The binder covered a patch on a 2OG-Fe(II) oxygenase superfamily domain protein from Synechococcus phage S-CAM9. That surface was made up of a helix end, parts of several strands and the loops around them, including one near the C-terminus, and it mixed hydrophobic side chains with polar groups. All the structures and outcomes here were computed, and none was checked by experiment.

Target sequence: MNVWKYKLEQHSQIKDELVKSIREHGIRCAKYDGSVDSTVFTDFHSTEPCREYSEIFVPHLQGFLKEILNRTGCGSIDYFWWYARYIQNGEHSWHVHPRSHLSAVYYVRLEEPGDATEFYDPSGLTSFQPNVEEGDIIVFPSYLPHRSKFIESNREKIIISMNFNLGIDTDPTIMRNK

Starting binder, a 76-residue minibinder: MKFDKEKAKKAAELVKSYNPEFNEYEAEFFIEMAKEETEEKGIDAEEIIVKFAFAFGNLTKEEYKEAVKKIKKEKK

The two are predicted to dock like this:
Amino acid sequence: MNVWKYKLEQHSQIKDELVKSIREHGIRCAKYDGSVDSTVFTDFHSTEPCREYSEIFVPHLQGFLKEILNRTGCGSIDYFWWYARYIQNGEHSWHVHPRSHLSAVYYVRLEEPGDATEFYDPSGLTSFQPNVEEGDIIVFPSYLPHRSKFIESNREKIIISMNFNLGIDTDPTIMRNK
Amino acid sequence: MKFDKEKAKKAAELVKSYNPEFNEYEAEFFIEMAKEETEEKGIDAEEIIVKFAFAFGNLTKEEYKEAVKKIKKEKK
């Protein structure tokens, strides 16, 4: 099973500002579109050109992006991201990420390990959750079904999800996993 | 280049010959991804399949190199 974990070393330094920015964005956008009582906040469908929380976390991704390139042997990577904030019994049902190669979840706020992403292994007809904590990024193939389970009403979960398309190099003499 | 589904299936079987854990679910997704790459970039379906298999960790580096050689000599 091709699921792996990366630790974002700067997480503790950026967490508080990142959480604040995500909370403020979600509340601001809910007021703008009139959906102020949501249990899940996200910018996935937003056409907003500037997303302030990105300026906080994106500068720290270089090591992570290099790790992806090293593991895959690809020479380039194209990616986009969005946040999801779950409160008051918020959830996301089982889904995959069509038209992407790899996906990742960065756990910005994770009060309980049991709130981590749940994956479905179709080969064994079973589900599993990775052993993760705040500051971890878990990487998985975009075809792997996953969900965010029900979040207890007294907890908050904040993630940043990412989708990646790999620059496929078919020349067998050019291996970028260095 | 037109996507050749039968060549893509053949390449998926080649991957499975190196890695028995490579299952039908994964093969179907690799074939769909290869179709998009062939239609967009004109890359041969067999080459894309084995490259994805390496990039996703289904083949070792050595297995990938051998698979590419077999694809280029597919009539042997």

At the start, the binder's Y25, E26, F29 and F30, on helix 2, gathered around the target's Y143. On helix 3, the binder's A55 lay against target T72, while its F56 touched target H101, L102, P141 and Y143. A script chose the substitutions, all in the binder, and each variant was built on and compared with the incumbent, the best design up to that point.

## Variant 1: Y25M

Y25M came out far behind in the prediction. The binder's Y25 had rested against target P122, Y143 and P145 and hydrogen-bonded to the backbone of Y143. Methionine offers neither a flat ring to lay against prolines nor a hydroxyl, which may be why the variant could not be placed reliably on the target. The starting design remained the incumbent.

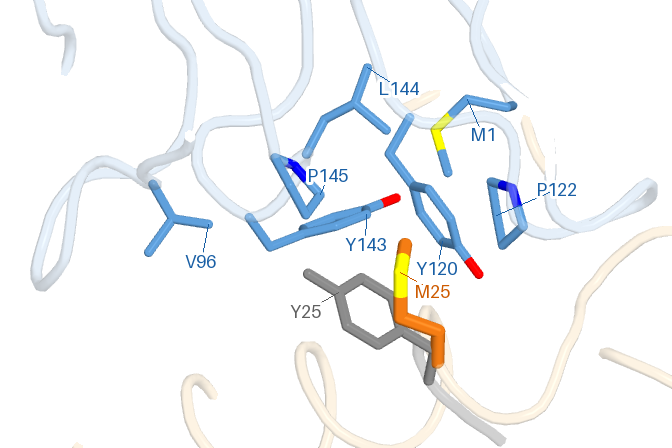
Y25M near target P122, Y143 and P145, with the old side chain in gray, the new one in orange and target residues in blue. Each close-up shows one of several predicted models, with close polar atoms joined by dashes; the text follows the consensus of the predictions, so the two can differ.

## Variant 2: A55Y and Y64S

The predicted effect of A55Y with Y64S was strongly negative. The binder's small A55 had sat against target T72, and its Y64, on helix 4, against target P172 and M175. No dependable pose emerged. Tyrosine may have crowded the first site, or serine may have left the second bare, but the pair did not separate these possibilities. Both were dropped.

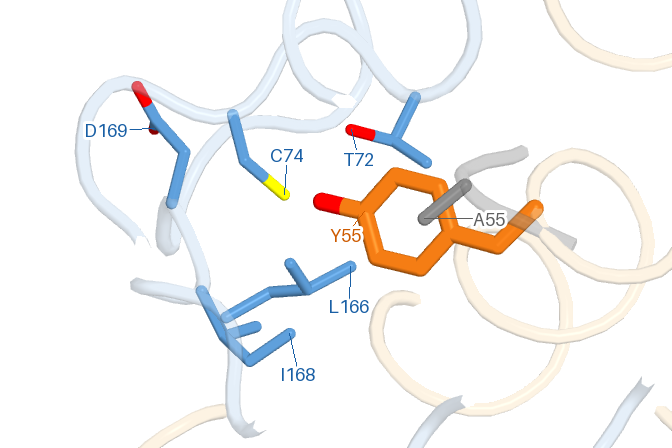
A55Y with target T72, C74, L166 and I168.

## Variant 3: F30K and F52L

With F30K and F52L, predicted affinity decreased sharply. The binder's F30 had touched target Y143, and its F52 had touched target H101 and I168. Losing both rings plausibly removed too much packing surface, though the modelled complex was too uncertain to show which mattered. Neither substitution was kept.

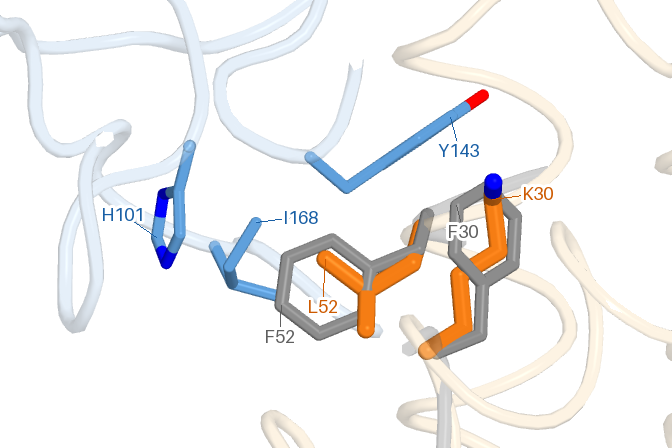
F30K and F52L laid onto the earlier design's pose, with target H101, Y143 and I168.

## Variant 4: Y25M and Y64F

Y25M combined with Y64F also finished far behind in the prediction. Phenylalanine retained the ring that had met target P172 and M175, but once more there was no trustworthy pose. Since Y25M alone had produced a large loss, this said little about Y64F. The incumbent stood.

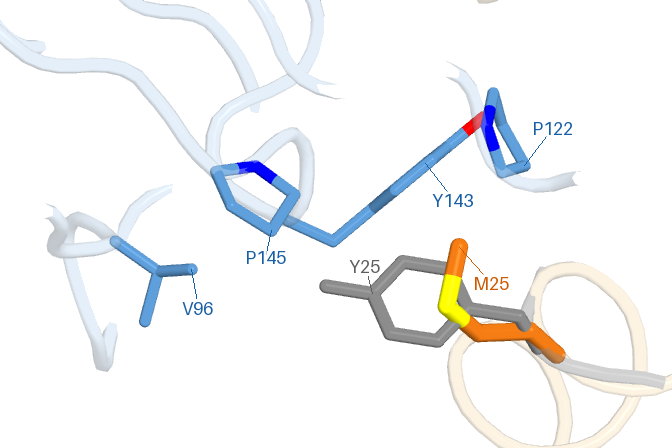
Y25M with target V96, P122, Y143 and P145.

## Variant 5: E26D and I43Y

Predicted affinity increased with E26D and I43Y. The shorter aspartate kept the hydrogen bond and packing that glutamate had made with target Y143. In the binder's loop before helix 3, I43 had touched target T170, whereas Y43 lay against target D169 and hydrogen-bonded to its backbone.

The pose shifted too. The binder's I48 reached target I168, while its E47, K51 and F54 lost contact with target T170, D169 and M175, respectively. Tyrosine's ability both to pack and to bond to exposed backbone was an attractive explanation, but neither substitution was tested alone. This variant became the incumbent.

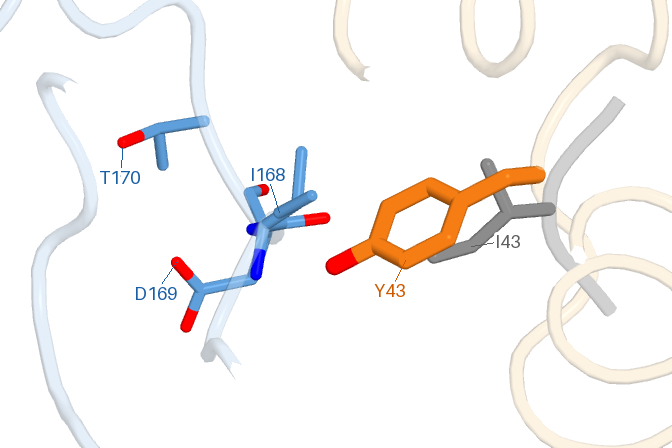
I43Y beside target I168, D169 and T170.

## Variant 6: K61Y and Y64R

K61Y plus Y64R had a large negative predicted effect. In the new incumbent, the binder's K61 touched target T173, and its Y64 hydrogen-bonded to target D171 and lay against P172. Arginine might in principle pair with that aspartate, but it would give up the ring against the proline. With no reliable pose, the cause stayed unresolved, and the pair was discarded.

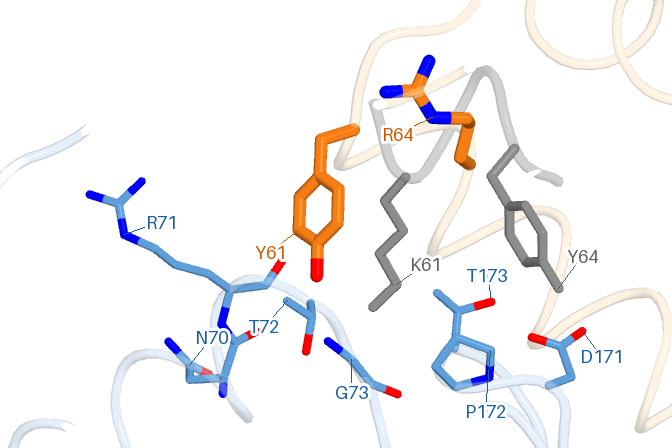
K61Y and Y64R laid onto the earlier design's pose, near target D171, P172 and T173.

## Variant 7: A55S

A55S on its own put the design far behind in the prediction. The binder's alanine had packed against target T72, and adding just a hydroxyl left the model without a convincing placement. A tight, nonpolar site would explain this, since a buried hydroxyl needs both room and a bonding partner. It would also fit the earlier result with the much larger tyrosine. Alanine stayed.

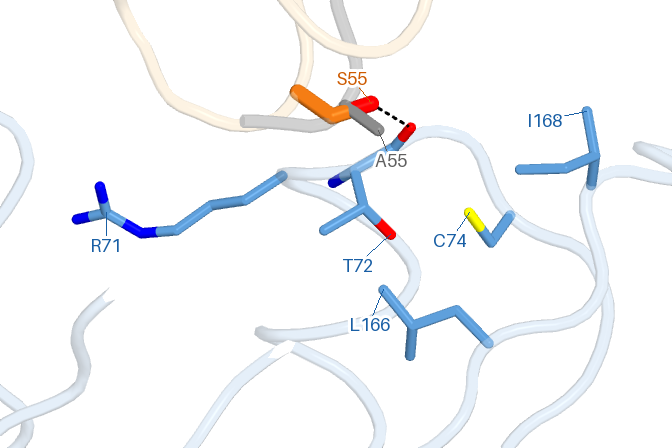
A55S among target T72, C74, L166 and I168.

## Variant 8: K65R

K65R left predicted affinity essentially unchanged. The binder's K65, on helix 4, had only grazed target T173, and arginine made no persistent contact. Exchanging one positive side chain for another at the rim apparently mattered little, and the substitution was not adopted.

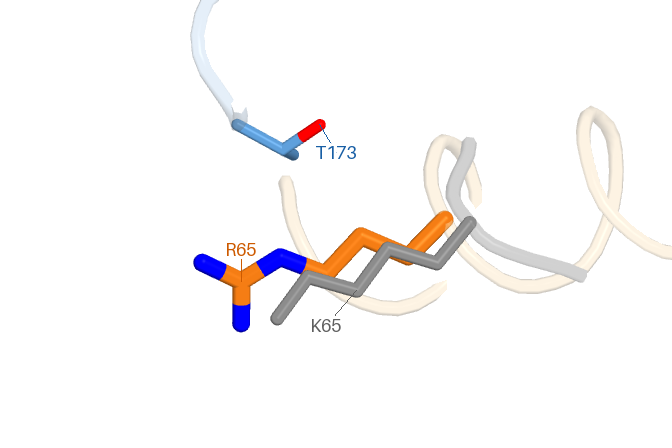
K65R near target T173.

## Variant 9: E36W and N58F

E36W with N58F came out ahead in the prediction. The binder's E36 had formed a salt bridge with target R99 at the start, but had no lasting contact in the incumbent. W36 packed against R99, a sensible match because a broad aromatic ring can cover an arginine side chain. The binder's N58 had brushed target N2, and F58 only brushed target N2 and Y143.

Meanwhile, the binder's E40 gained a salt bridge with target R99, its E37 a hydrogen bond to target H101, and its Y43 another to target D169. The credit could not be divided between the substitutions, and both entered the incumbent.

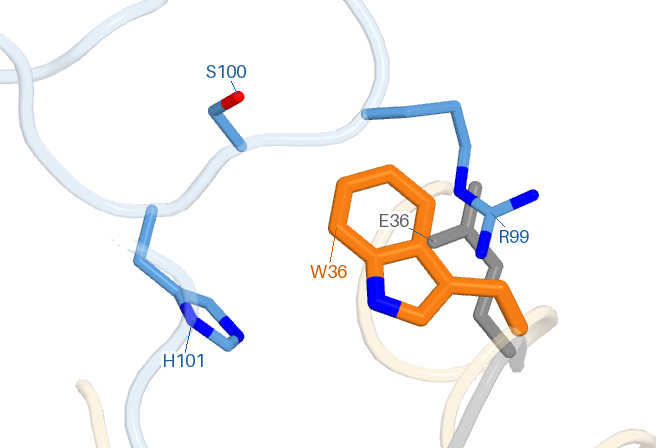
E36W with target R99, S100 and H101.

## Variant 10: F29K

The predicted effect of F29K was positive. Lysine packed against target Y143, as phenylalanine had; its long carbon chain can lie along a ring while the charged tip stays in water.

Elsewhere, the binder's N23 reached target S123, its K51 hydrogen-bonded to the backbone of target T72, and its M33 moved from target H101 to Y143. The binder's Y43 lost its recently added bond to target D169, and its F52 lost touch with target L166. A more flexible residue may have let the helix settle better, although the contacts did not establish that. F29K was carried forward.

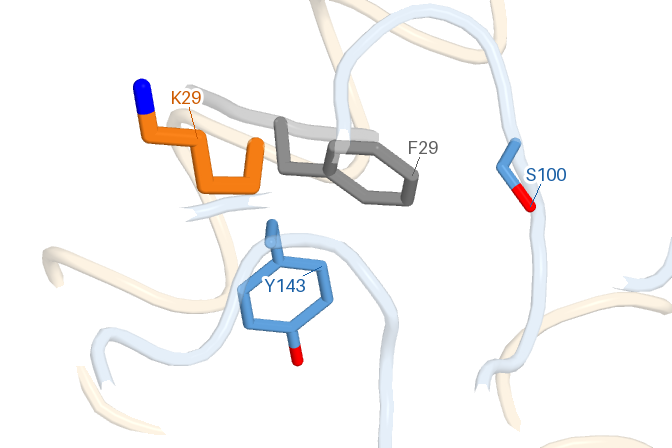
F29K beside target S100 and Y143.

## Variant 11: F30H and K72L

F30H and K72L together came out level in the prediction. Histidine preserved the packing against target Y143 and added a hydrogen bond, so a polar ring seemed acceptable there. The binder's K72 had scarcely reached target T173, and leucine made no stable contact. The extra bond brought no net gain, and the incumbent was retained.

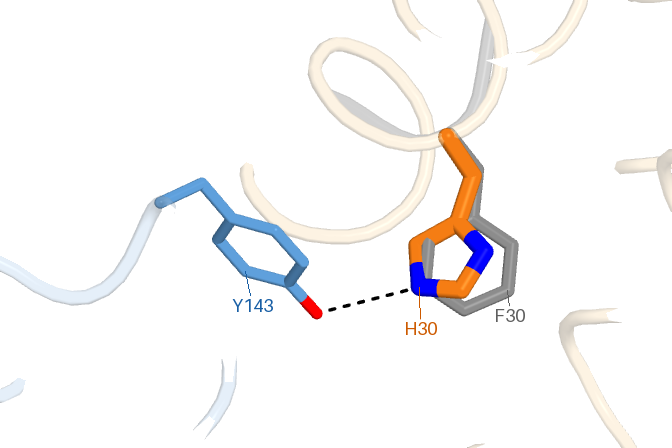
F30H next to target Y143.

## Variant 12: M1S and D26S

Predicted affinity held steady with M1S and D26S. The binder's first residue went from packing against target N177 to skimming it. S26 still touched and hydrogen-bonded to target Y143, suggesting that this position did not need a negative charge. Neither change was taken up.

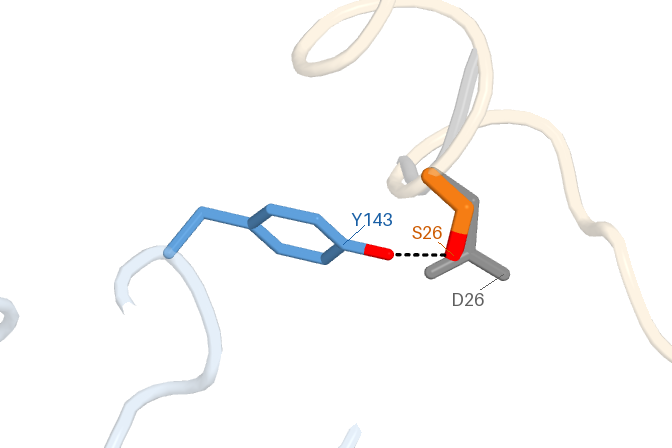
D26S next to target Y143.

## Variant 13: Y43E and F58I

Y43E with F58I decreased predicted affinity. By now the binder's Y43 lay against target I168, D169, I174 and R176 and bonded to the backbone of D169. Glutamate made only marginal contact with D169, itself an acid, and I58 lost the contact that F58 had with target N2.

Backbone hydrogen bonds from the binder's G42 and D44 to target N177 and M175 also disappeared. Tyrosine may have been holding the two loops together, though F58I could have contributed. The variant was set aside.

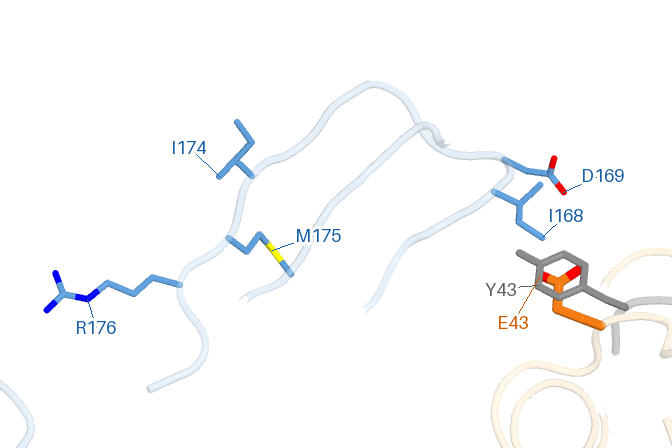
Y43E with target I168, D169, I174, M175 and R176.

## Variant 14: K51Y

The predicted effect of K51Y was neutral. The binder's K51 had bonded to the backbone of target T72 and G73, packed against I168, D171 and I174, and formed a salt bridge with D171. Tyrosine kept the T72 bond and I168 contact and reached target P172, while the binder's Y43 gained a bond to the backbone of target I168. Gains and losses appeared to cancel, so lysine remained.

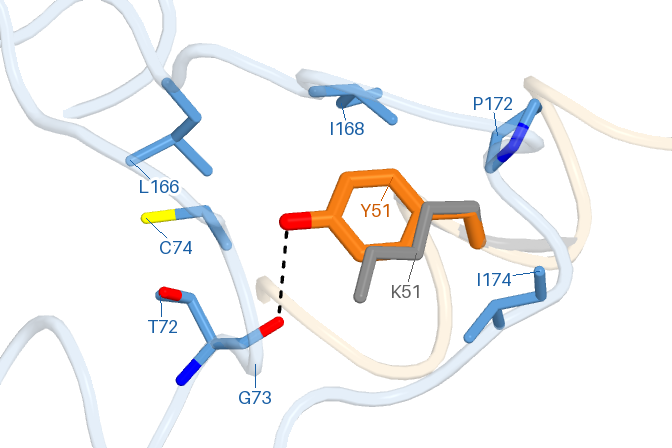
K51Y among target T72, G73, I168, P172 and I174.

## Variant 15: Y25W and E40W

Predicted affinity decreased steeply with Y25W and E40W. The binder's W25 still packed against target P122, Y143 and P145 and added L144, but lacked tyrosine's hydrogen bond to the Y143 backbone. W40 gave up the salt bridge with target R99 and found no steady replacement. Either lost polar interaction could have mattered, and the larger rings did not compensate. Both substitutions were rejected.

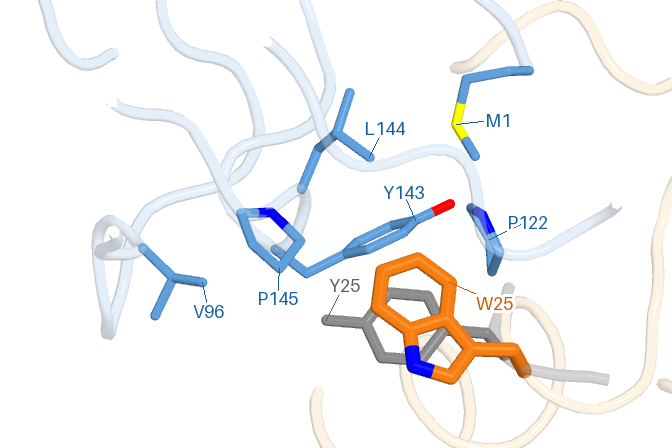
Y25W with target P122, Y143, L144 and P145.

## Variant 16: D26E and W36Q

D26E with W36Q fell behind in the prediction. The binder's E26 touched target Y143 without hydrogen-bonding to it, and its Q36 hardly reached target R99. Glutamate had made that hydrogen bond in the starting design, so any penalty from its length probably depended on the pose. Losing tryptophan's cover over the arginine was also a plausible cause. The incumbent was unchanged.

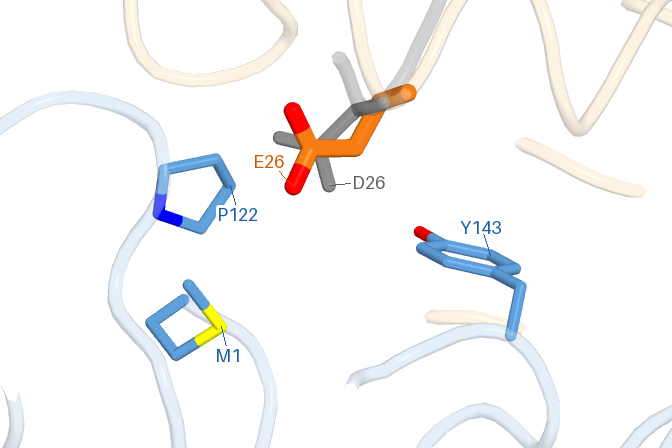
D26E near target M1, P122 and Y143.

## Variant 17: N23R

N23R made no appreciable difference to predicted affinity. In the binder's loop before helix 2, arginine kept asparagine's packing against target S123 but lost its hydrogen bond. The backbone bonds to target M175 and N177 vanished as well, so these did not seem essential. Asparagine was kept.

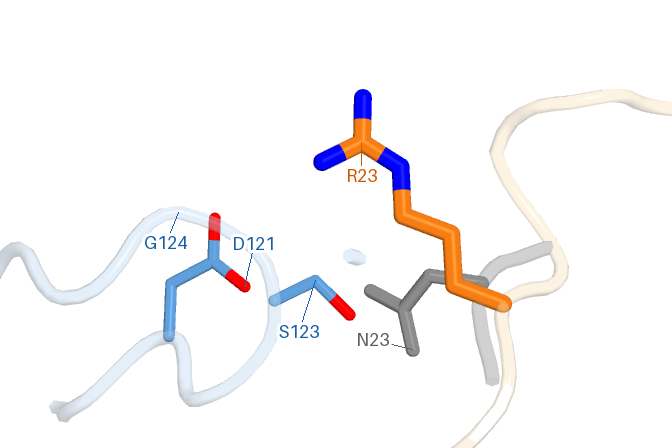
N23R with target D121, S123 and G124.

## The best design

Variant 10 was the best overall, carrying E26D, F29K, E36W, I43Y and N58F. It came out far ahead of the start in the prediction, with a confidently modelled interface.

Final sequence: MKFDKEKAKKAAELVKSYNPEFNEYDAEKFIEMAKWETEEKGYDAEEIIVKFAFAFGFLTKEEYKEAVKKIKKEKK

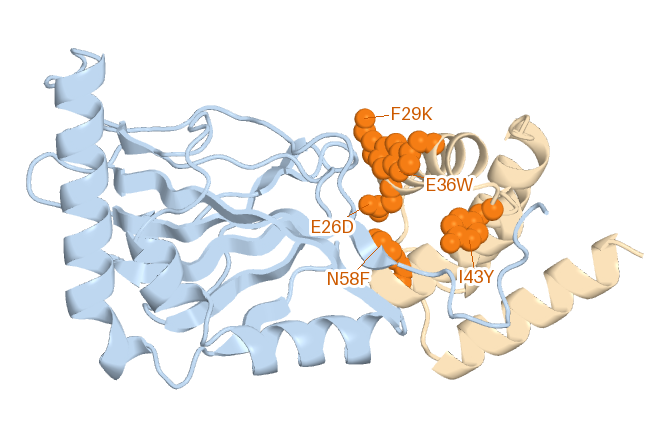
The whole final complex, with the target in pale blue, the binder in pale orange and side chains that differ from the start as orange spheres.

## What this target wanted from a binder

Around target Y143 and its neighbouring prolines, the predictions favored tyrosine at binder position 25, supplying both a ring and a hydrogen bond to backbone. They accepted a short hydrogen-bonding residue at 26 and phenylalanine or histidine at 30, and preferred lysine to phenylalanine at 29. Against target T72, they favored alanine at binder position 55. The binder's F56 stayed central to the modelled interface but was never varied.

With less certainty, because the evidence came from paired substitutions, the predictions favored binder W36 and E40 around target R99, Y43 against the target's C-terminal loop, and keeping F52 and Y64. Binder position 51 tolerated lysine or tyrosine, and the changes tried at 1, 23, 65 and 72 brought no net gain.

The clearest substitutions to avoid, on these predictions, were methionine at 25 and serine at 55. Variants that put an acid at 43 or traded polar contacts for tryptophan at 25 and 40 were also disfavored.